Edits to a nanobody against a Nocardioides winged helix-turn-helix protein

The starting design was a 121-residue nanobody (VHH) modelled against a winged helix-turn-helix domain-containing protein from Nocardioides, where it lay across several helices and the C-terminal loop. All structures and binding outcomes described here were computed, and none was measured.

Target sequence (possibly one domain of the protein): MTRKRVSSTSGSTSSTTRRTSSTRVPGAPAKPPVVHRRTPTVEFKPFILLLLQEAGGEREADLLYDELPERMSEQMRPGDHETGPTGELRWRTAARKARKELADEGFVQAPQPGVLELTDRGRALPPVFDV

Starting nanobody: QVQLVESGGGLVQAGGSLRLSCAASGFTSSIAFGWWYRQAPGKEREWVAAIYADGTLRWYADSVKGRFTISRDNAKNTVYLQMNSLKPEDTAVYYCNVHLRVTARKIRSYWGQGTQVTVSA

Predicted structure:
């Protein structure tokens, strides 16, 4: 019997065996390095929170996800635009996982089908990005 | 011009500790998010830890949870990574990344040059 120590629970952005983007880090400081083939799930979390905060704490889920690529344009990686086995874009799959992790952490909930909402704990969070 | 400077790297024996700093300068807004990544020789760069705005939320990769603590000092625009119980597999170049709001709708990402951490057996 093979014991599998898969730390796919809380806090992990790679809870599955999916490959991350393969990149080489150049030494040039002026150019951002190509780090990941696909954007890690954790990077979606602040933008999901941002979009809920901007909407007053509640928003239609599909509209929120549709806005993410524009708002996260500097985080998006080439592999995000690939499709998975079901035909869903990889970034959208990662965003849904990020939303689930925020829900497990107690910051987001679904008061009804197709709607995302900040919990009381989520509403207590400070603004994600101040100016 | 925005600059990020990592520091605190070095050579340490297994079981030891290091504290990395990422000092951000060249802008007037606060750091929106602080991130630490690392890249070991021959491997892809991987995410290590993240801190939300004022430190209310902190996230860690499973490989470092319980050993590393991310924190920040808002007055100094600095993000920290306290690394305890270091293992040889923590050997890597560590990079910080910060996100800043530069317009009402635009969030821009900035990277440091990296600091070497070497953990000897």

Numbering is sequential along each chain and follows no antibody scheme. In the binder's CDR1 and nearby framework, F33, W35, Y37 and W47 covered target V42, E43 and P46. CDR2 reached from that helix to target E105, F107 and the loop around P126, while CDR3 met target F47 and F129 and a polar stretch from E67 to Q75. All edits were made in the binder.

Step 1. The first edits were A32->D + Y52->W. A32 had grazed target V128 and F129, while Y52 had rested on target L49 and V128 and hydrogen-bonded to Q53 and the P126 backbone. Predicted affinity decreased sharply, and the starting design was retained. In a shifted pose, D32 met target V128, W52 met P46, L49 and V128, and binder R105 lost its salt bridge to target E67. A carboxylate against a nonpolar surface, an oversized ring, or both may have been responsible.

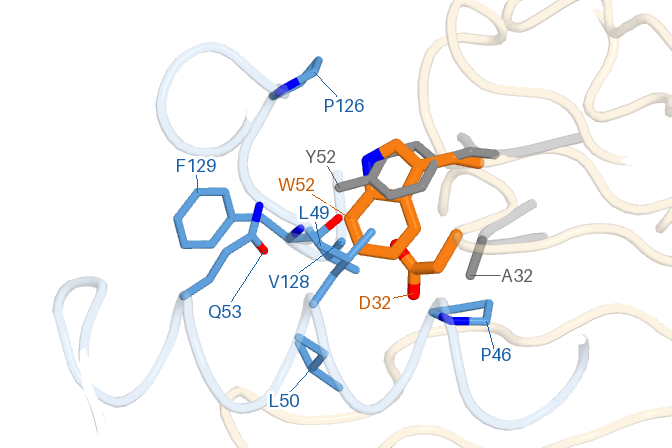
A32->D + Y52->W near target P46, L49, V128 and F129, with old side chains gray, new ones orange and target residues blue. Here and below, any dashes link polar atoms that lie close in one sampled model; the text follows the consensus of the predictions, so the two can differ.

Step 2. In A53->N + R108->K, the alanine had lightly touched target V128 and the arginine had formed a salt bridge with target E74. Predicted affinity increased, making this the best design so far. N53 brushed target P126, P127 and V128, and K108 kept only a faint contact with E74. These light contacts did not explain the gain.

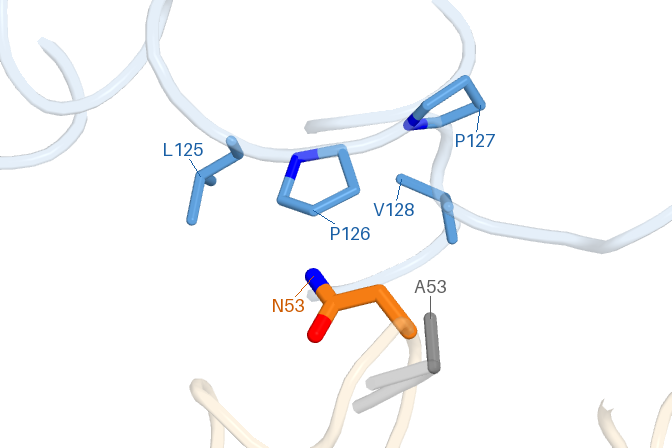
A53->N beside target L125, P126, P127 and V128.

Step 3. S30->N + I31->V changed a serine that had skimmed target D130 and an isoleucine with no lasting contact. Predicted affinity was essentially unchanged, and neither edit was kept. Both new residues only grazed target D130, probably too loosely to matter.

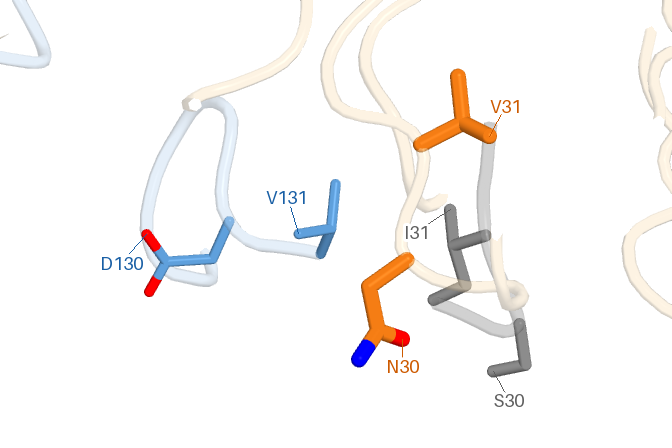
S30->N + I31->V near target D130 and V131, with the old binder laid onto the new pose.

Step 4. Next came W59->V + S109->G. W59 had lain against target V42, K45 and P46 and hydrogen-bonded to E105, whereas S109 had just reached target E74 and Q75. A large decrease in predicted affinity followed, and the pair was dropped. The pose moved, V59 scarcely reached target K45 and E105, and G109 kept the serine's light contacts. Losing the broad indole ring and its hydrogen bond was the likelier cause, although glycine may also have loosened CDR3.

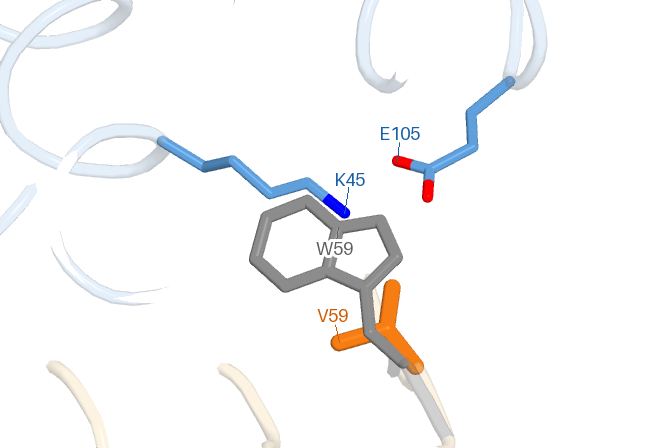
W59->V near target K45 and E105, with the old binder laid onto the new pose.

Step 5. Before Y52->F + K108->R, the tyrosine had rested on target V128 and the lysine had brushed target E74. Predicted affinity held about level, so the best design so far stood. F52 contacted target P126 and V128, and R108 restored the salt bridge to E74. Neither that bridge nor the tyrosine hydroxyl appeared decisive, unless their effects cancelled.

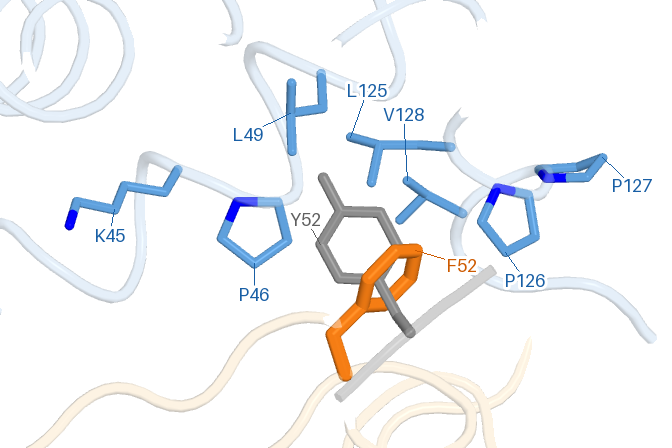
Y52->F among target P46, L49, P126 and V128.

Step 6. I31->K + I107->R replaced two isoleucines, the first without a steady partner and the second seated against target F47 and F129. Predicted affinity decreased greatly, and both edits were discarded. In the altered pose, K31 lay against target D130 and V131. R107 met target L50 and F129 and formed a salt bridge with E54, but it left F47 and came close to the positive R71. This aromatic patch probably suited a nonpolar side chain better, though the lysine may have shared the blame.

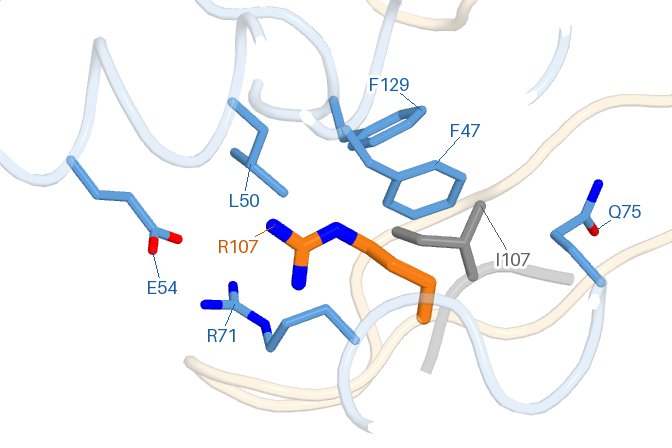
I107->R among target F47, L50, E54, R71 and F129.

Step 7. In I31->Y + D54->N, only the aspartate had held a steady contact, with target P126. There was no appreciable change in predicted affinity, and the edits were not carried forward. Neither new residue engaged the target steadily, while a shift in pose brought binder A32 onto target V128. The aspartate's contact therefore seemed dispensable.

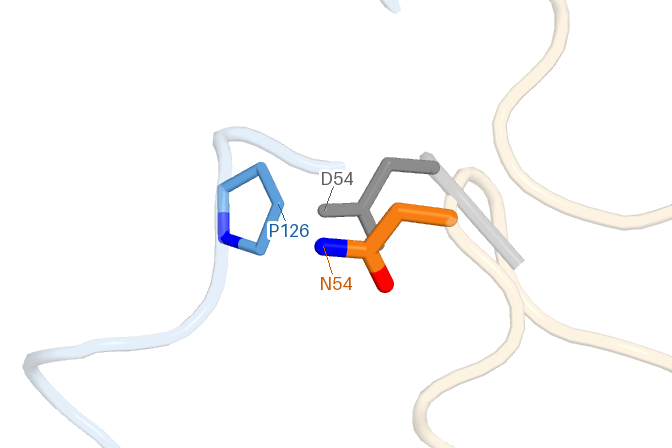
D54->N beside target P126.

Step 8. Y52->L + H99->L exchanged a tyrosine lying on target V128 and a histidine lying on target Q75 and F129. The pair increased predicted affinity and gave the new best design so far. The pose shifted, with L52 still on target V128 and L99 now against F47 and F129. Leucine plausibly matched those two phenyl rings better than the more polar histidine, but neither edit was tested alone.

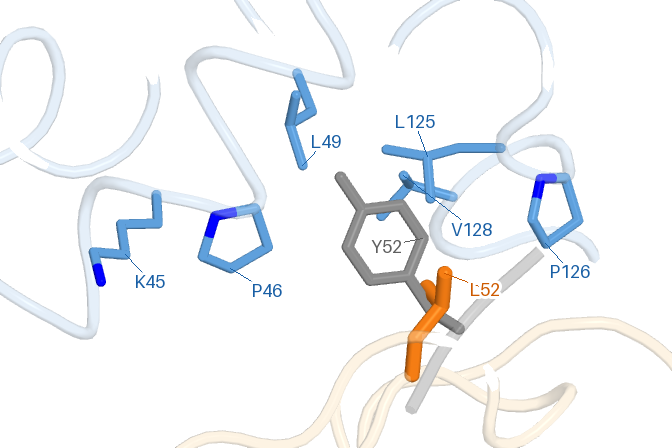
Y52->L among target P46, L49, P126 and V128.

Step 9. R101->I + I107->V altered an arginine near the like-charged target R71 and an isoleucine on target F47 and F129. Predicted affinity stayed about the same, and the pair was set aside. I101 met target F129 and V131, and V107 kept both aromatic partners. As the pose moved, binder F33 and L99 lost target F129 and binder R105 lost its bridge to E67, which may have offset the new packing.

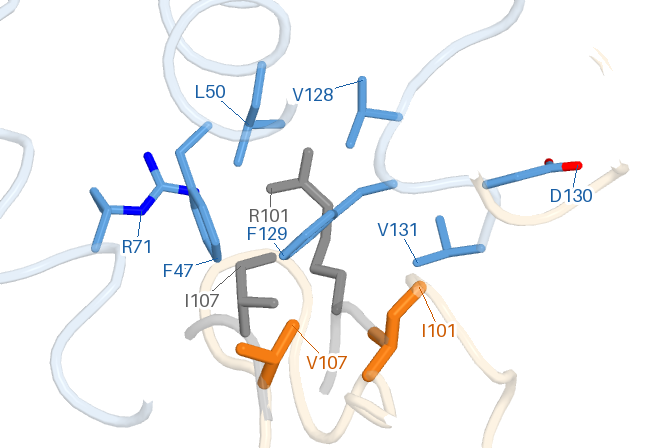
R101->I + I107->V near target F47, R71, F129 and V131.

Step 10. With S30->L + R101->G, the outgoing serine had grazed target V131 and the arginine had again been close to target R71. Predicted affinity decreased, and the edits were dropped. L30 made only slight contact with target V131, as did G101 with F129. Because isoleucine had been tolerated at 101, extra loop flexibility from glycine was a plausible cause, although a cost from L30 could not be excluded.

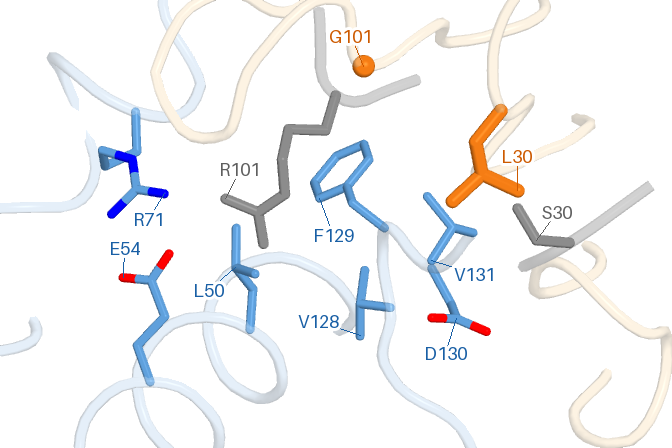
S30->L + R101->G near target R71, F129, D130 and V131.

Step 11. F33->I + V102->T involved a phenylalanine resting on target P46 and F129 and a valine with no stable contact. An increase in predicted affinity made this the best design so far. I33 kept the same partners and T102 still had none, while binder K108 gained a salt bridge to target E74 and binder S109 settled against that glutamate. The smaller residue at 33 may have let the binder seat better, but the two edits could not be separated.

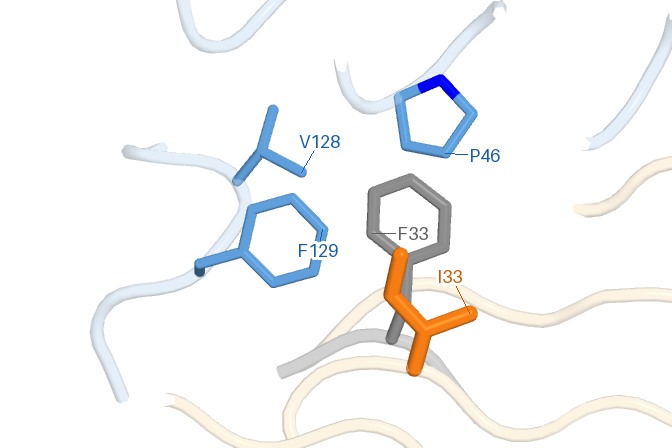
F33->I beside target P46, V128 and F129.

Step 12. Before A32->G + T56->Y, the alanine had contacted target F129 and the threonine target P126. Predicted affinity barely moved, and neither edit was retained. Y56 covered target L125 and P126, whereas G32 only skimmed V128 and F129, and binder I33 replaced L52 on target V128. Small gains and losses in packing probably balanced.

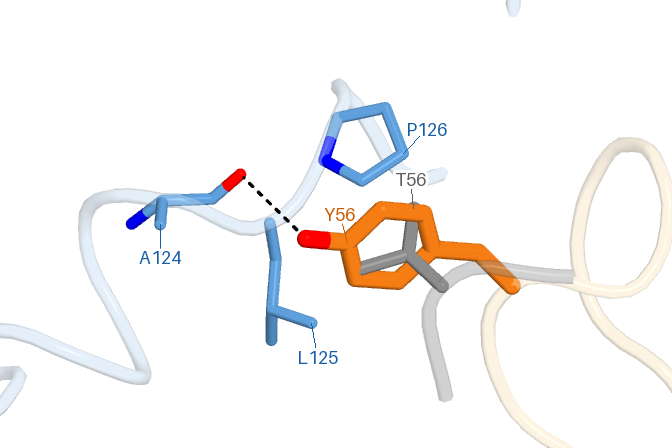
T56->Y beside target A124, L125 and P126.

Step 13. N53->V + R101->Q followed. By then N53 had formed hydrogen bonds to the backbone of target P127, V128 and D130, and R101, still near target R71, had formed a salt bridge with D130. Predicted affinity was about the same, and the best design so far stood. V53 lay against target P126 and V128, and Q101 against F129, suggesting that packing could stand in for the polar contacts.

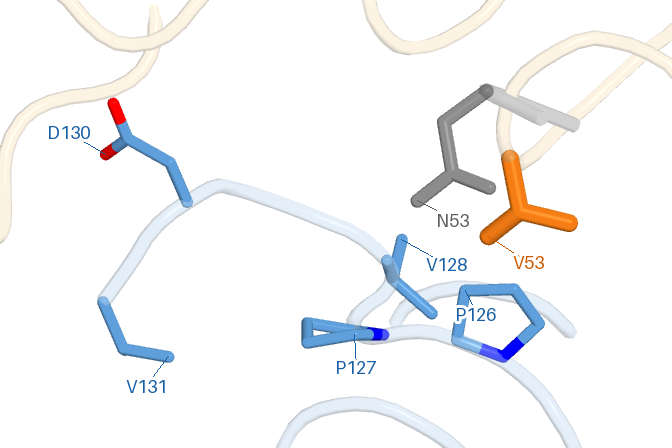
N53->V beside target P126, P127, V128 and D130.

Step 14. S30->D + N53->G replaced a serine resting on target V131 and the same backbone-bonding asparagine. The edits decreased predicted affinity and were discarded. D30 sat near the negative target D130, and G53 had no steady contact. Charge repulsion may have contributed, as may the loss of hydrogen bonds without the packing that valine had supplied.

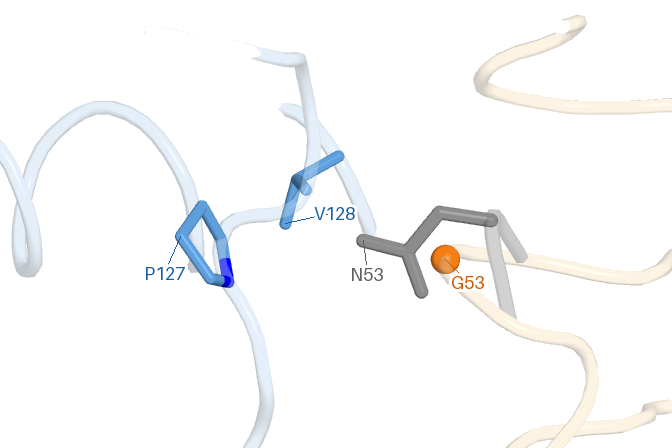
N53->G near target P127 and V128, with the old binder laid onto the new pose.

Step 15. In W35->Q + N97->L, the tryptophan had spanned target V42, E43 and P46, and the asparagine had just reached target Q75. Predicted affinity decreased, so the pair was not kept. Q35 hydrogen-bonded to target E43, which L97 only brushed, and contacts with target E74, Q75 and V128 were lost elsewhere. A hydrogen bond probably could not replace the ring's broad cover of the helix, though L97 may also have mattered.

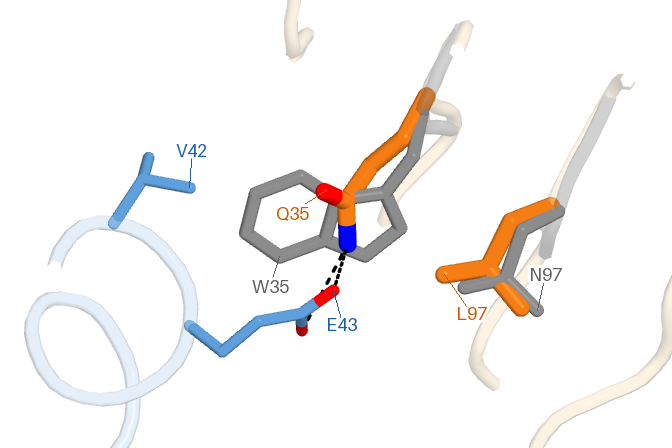
W35->Q + N97->L near target V42 and E43, with the old binder laid onto the new pose.

Step 16. L99->Y + K108->W changed a leucine set against target F47, Q75 and F129 and a lysine paired with target E74. The result was little change in predicted affinity, and the edits were set aside. In a shifted pose, Y99 kept the leucine's partners and W108 found no steady one. Binder K106 took over the salt bridge to target E74, perhaps compensating for the lost lysine.

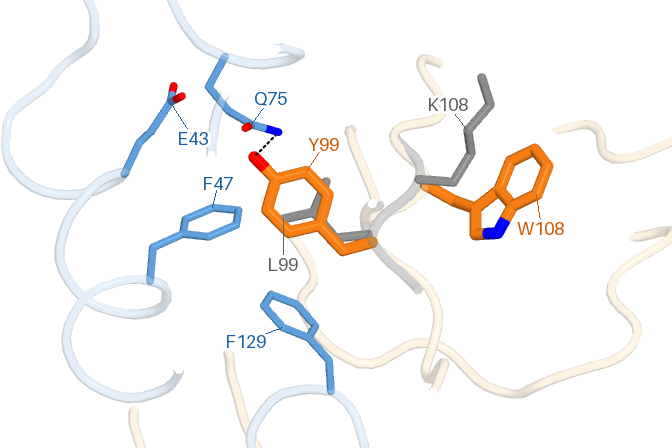
L99->Y + K108->W with target F47, Q75 and F129, the old binder laid onto the new pose.

Step 17. Before D54->Q + L99->F, the aspartate had touched target P126 and the leucine target F47, Q75 and F129. Predicted affinity decreased, and the pair was dropped. Q54 had no lasting contact, F99 kept the leucine's partners, and binder S109 lost its packing and backbone hydrogen bond with target E74. The contacts gave no clear explanation, since similar edits had been tolerated in steps 7 and 16, the latter despite losing the same hydrogen bond.

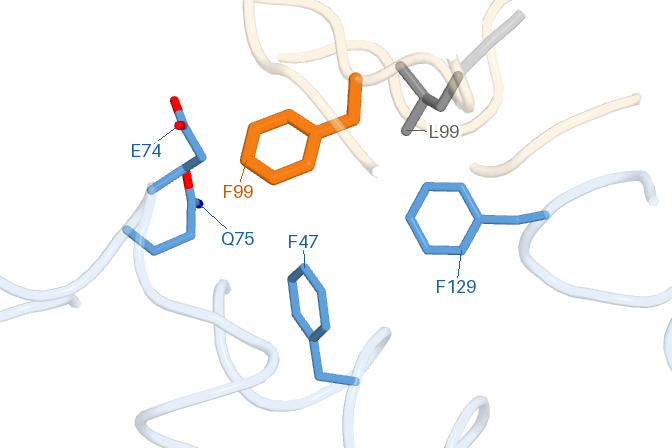
L99->F among target F47, E74, Q75 and F129.

The best design overall came from step 11 and carried F33->I + Y52->L + A53->N + H99->L + V102->T + R108->K. Its predicted affinity was far higher than that of the starting design, and its interface was modelled with confidence.

Final nanobody: QVQLVESGGGLVQAGGSLRLSCAASGFTSSIAIGWWYRQAPGKEREWVAAILNDGTLRWYADSVKGRFTISRDNAKNTVYLQMNSLKPEDTAVYYCNVLLRTTARKIKSYWGQGTQVTVSA

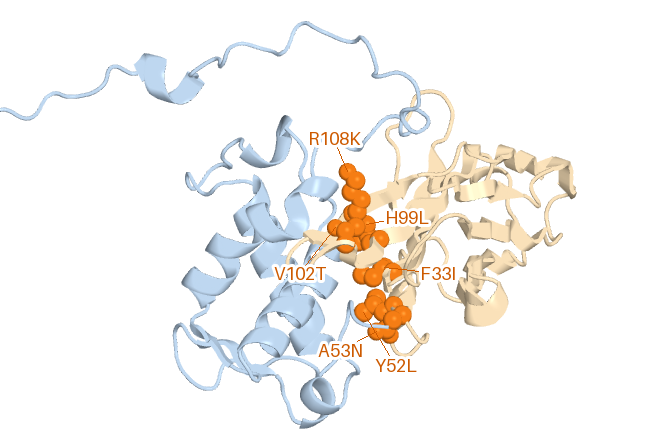
The final complex, with the target pale blue, the binder pale orange and side chains that differ from the start as orange spheres.

Because edits came in pairs, preferences at single positions remained inferences. Over the target helix bearing V42, E43 and P46, the predictions favored keeping the broad tryptophans at binder positions 35 and 59. Against the nonpolar surface of target P46, F47, V128 and F129, they favored medium-sized aliphatic side chains in the binder: I33, L52, L99, and isoleucine or valine at 107. Position 53 was best served by a side chain that engaged the target's C-terminal loop, either asparagine through backbone hydrogen bonds or valine through packing. Binder Y37 on target E43, L57 on F107 and L125, and R105 on E67 and E70 also formed part of the interface but were never varied.

Binder position 108 accepted varied side chains, and added salt bridges were no reliable route to higher predicted affinity. The predictions disfavored designs that shrank either tryptophan, placed charge against the nonpolar surface at 32 or 107, put tryptophan at 52, set an acid at 30 beside target D130, or reduced 53 or 101 to glycine.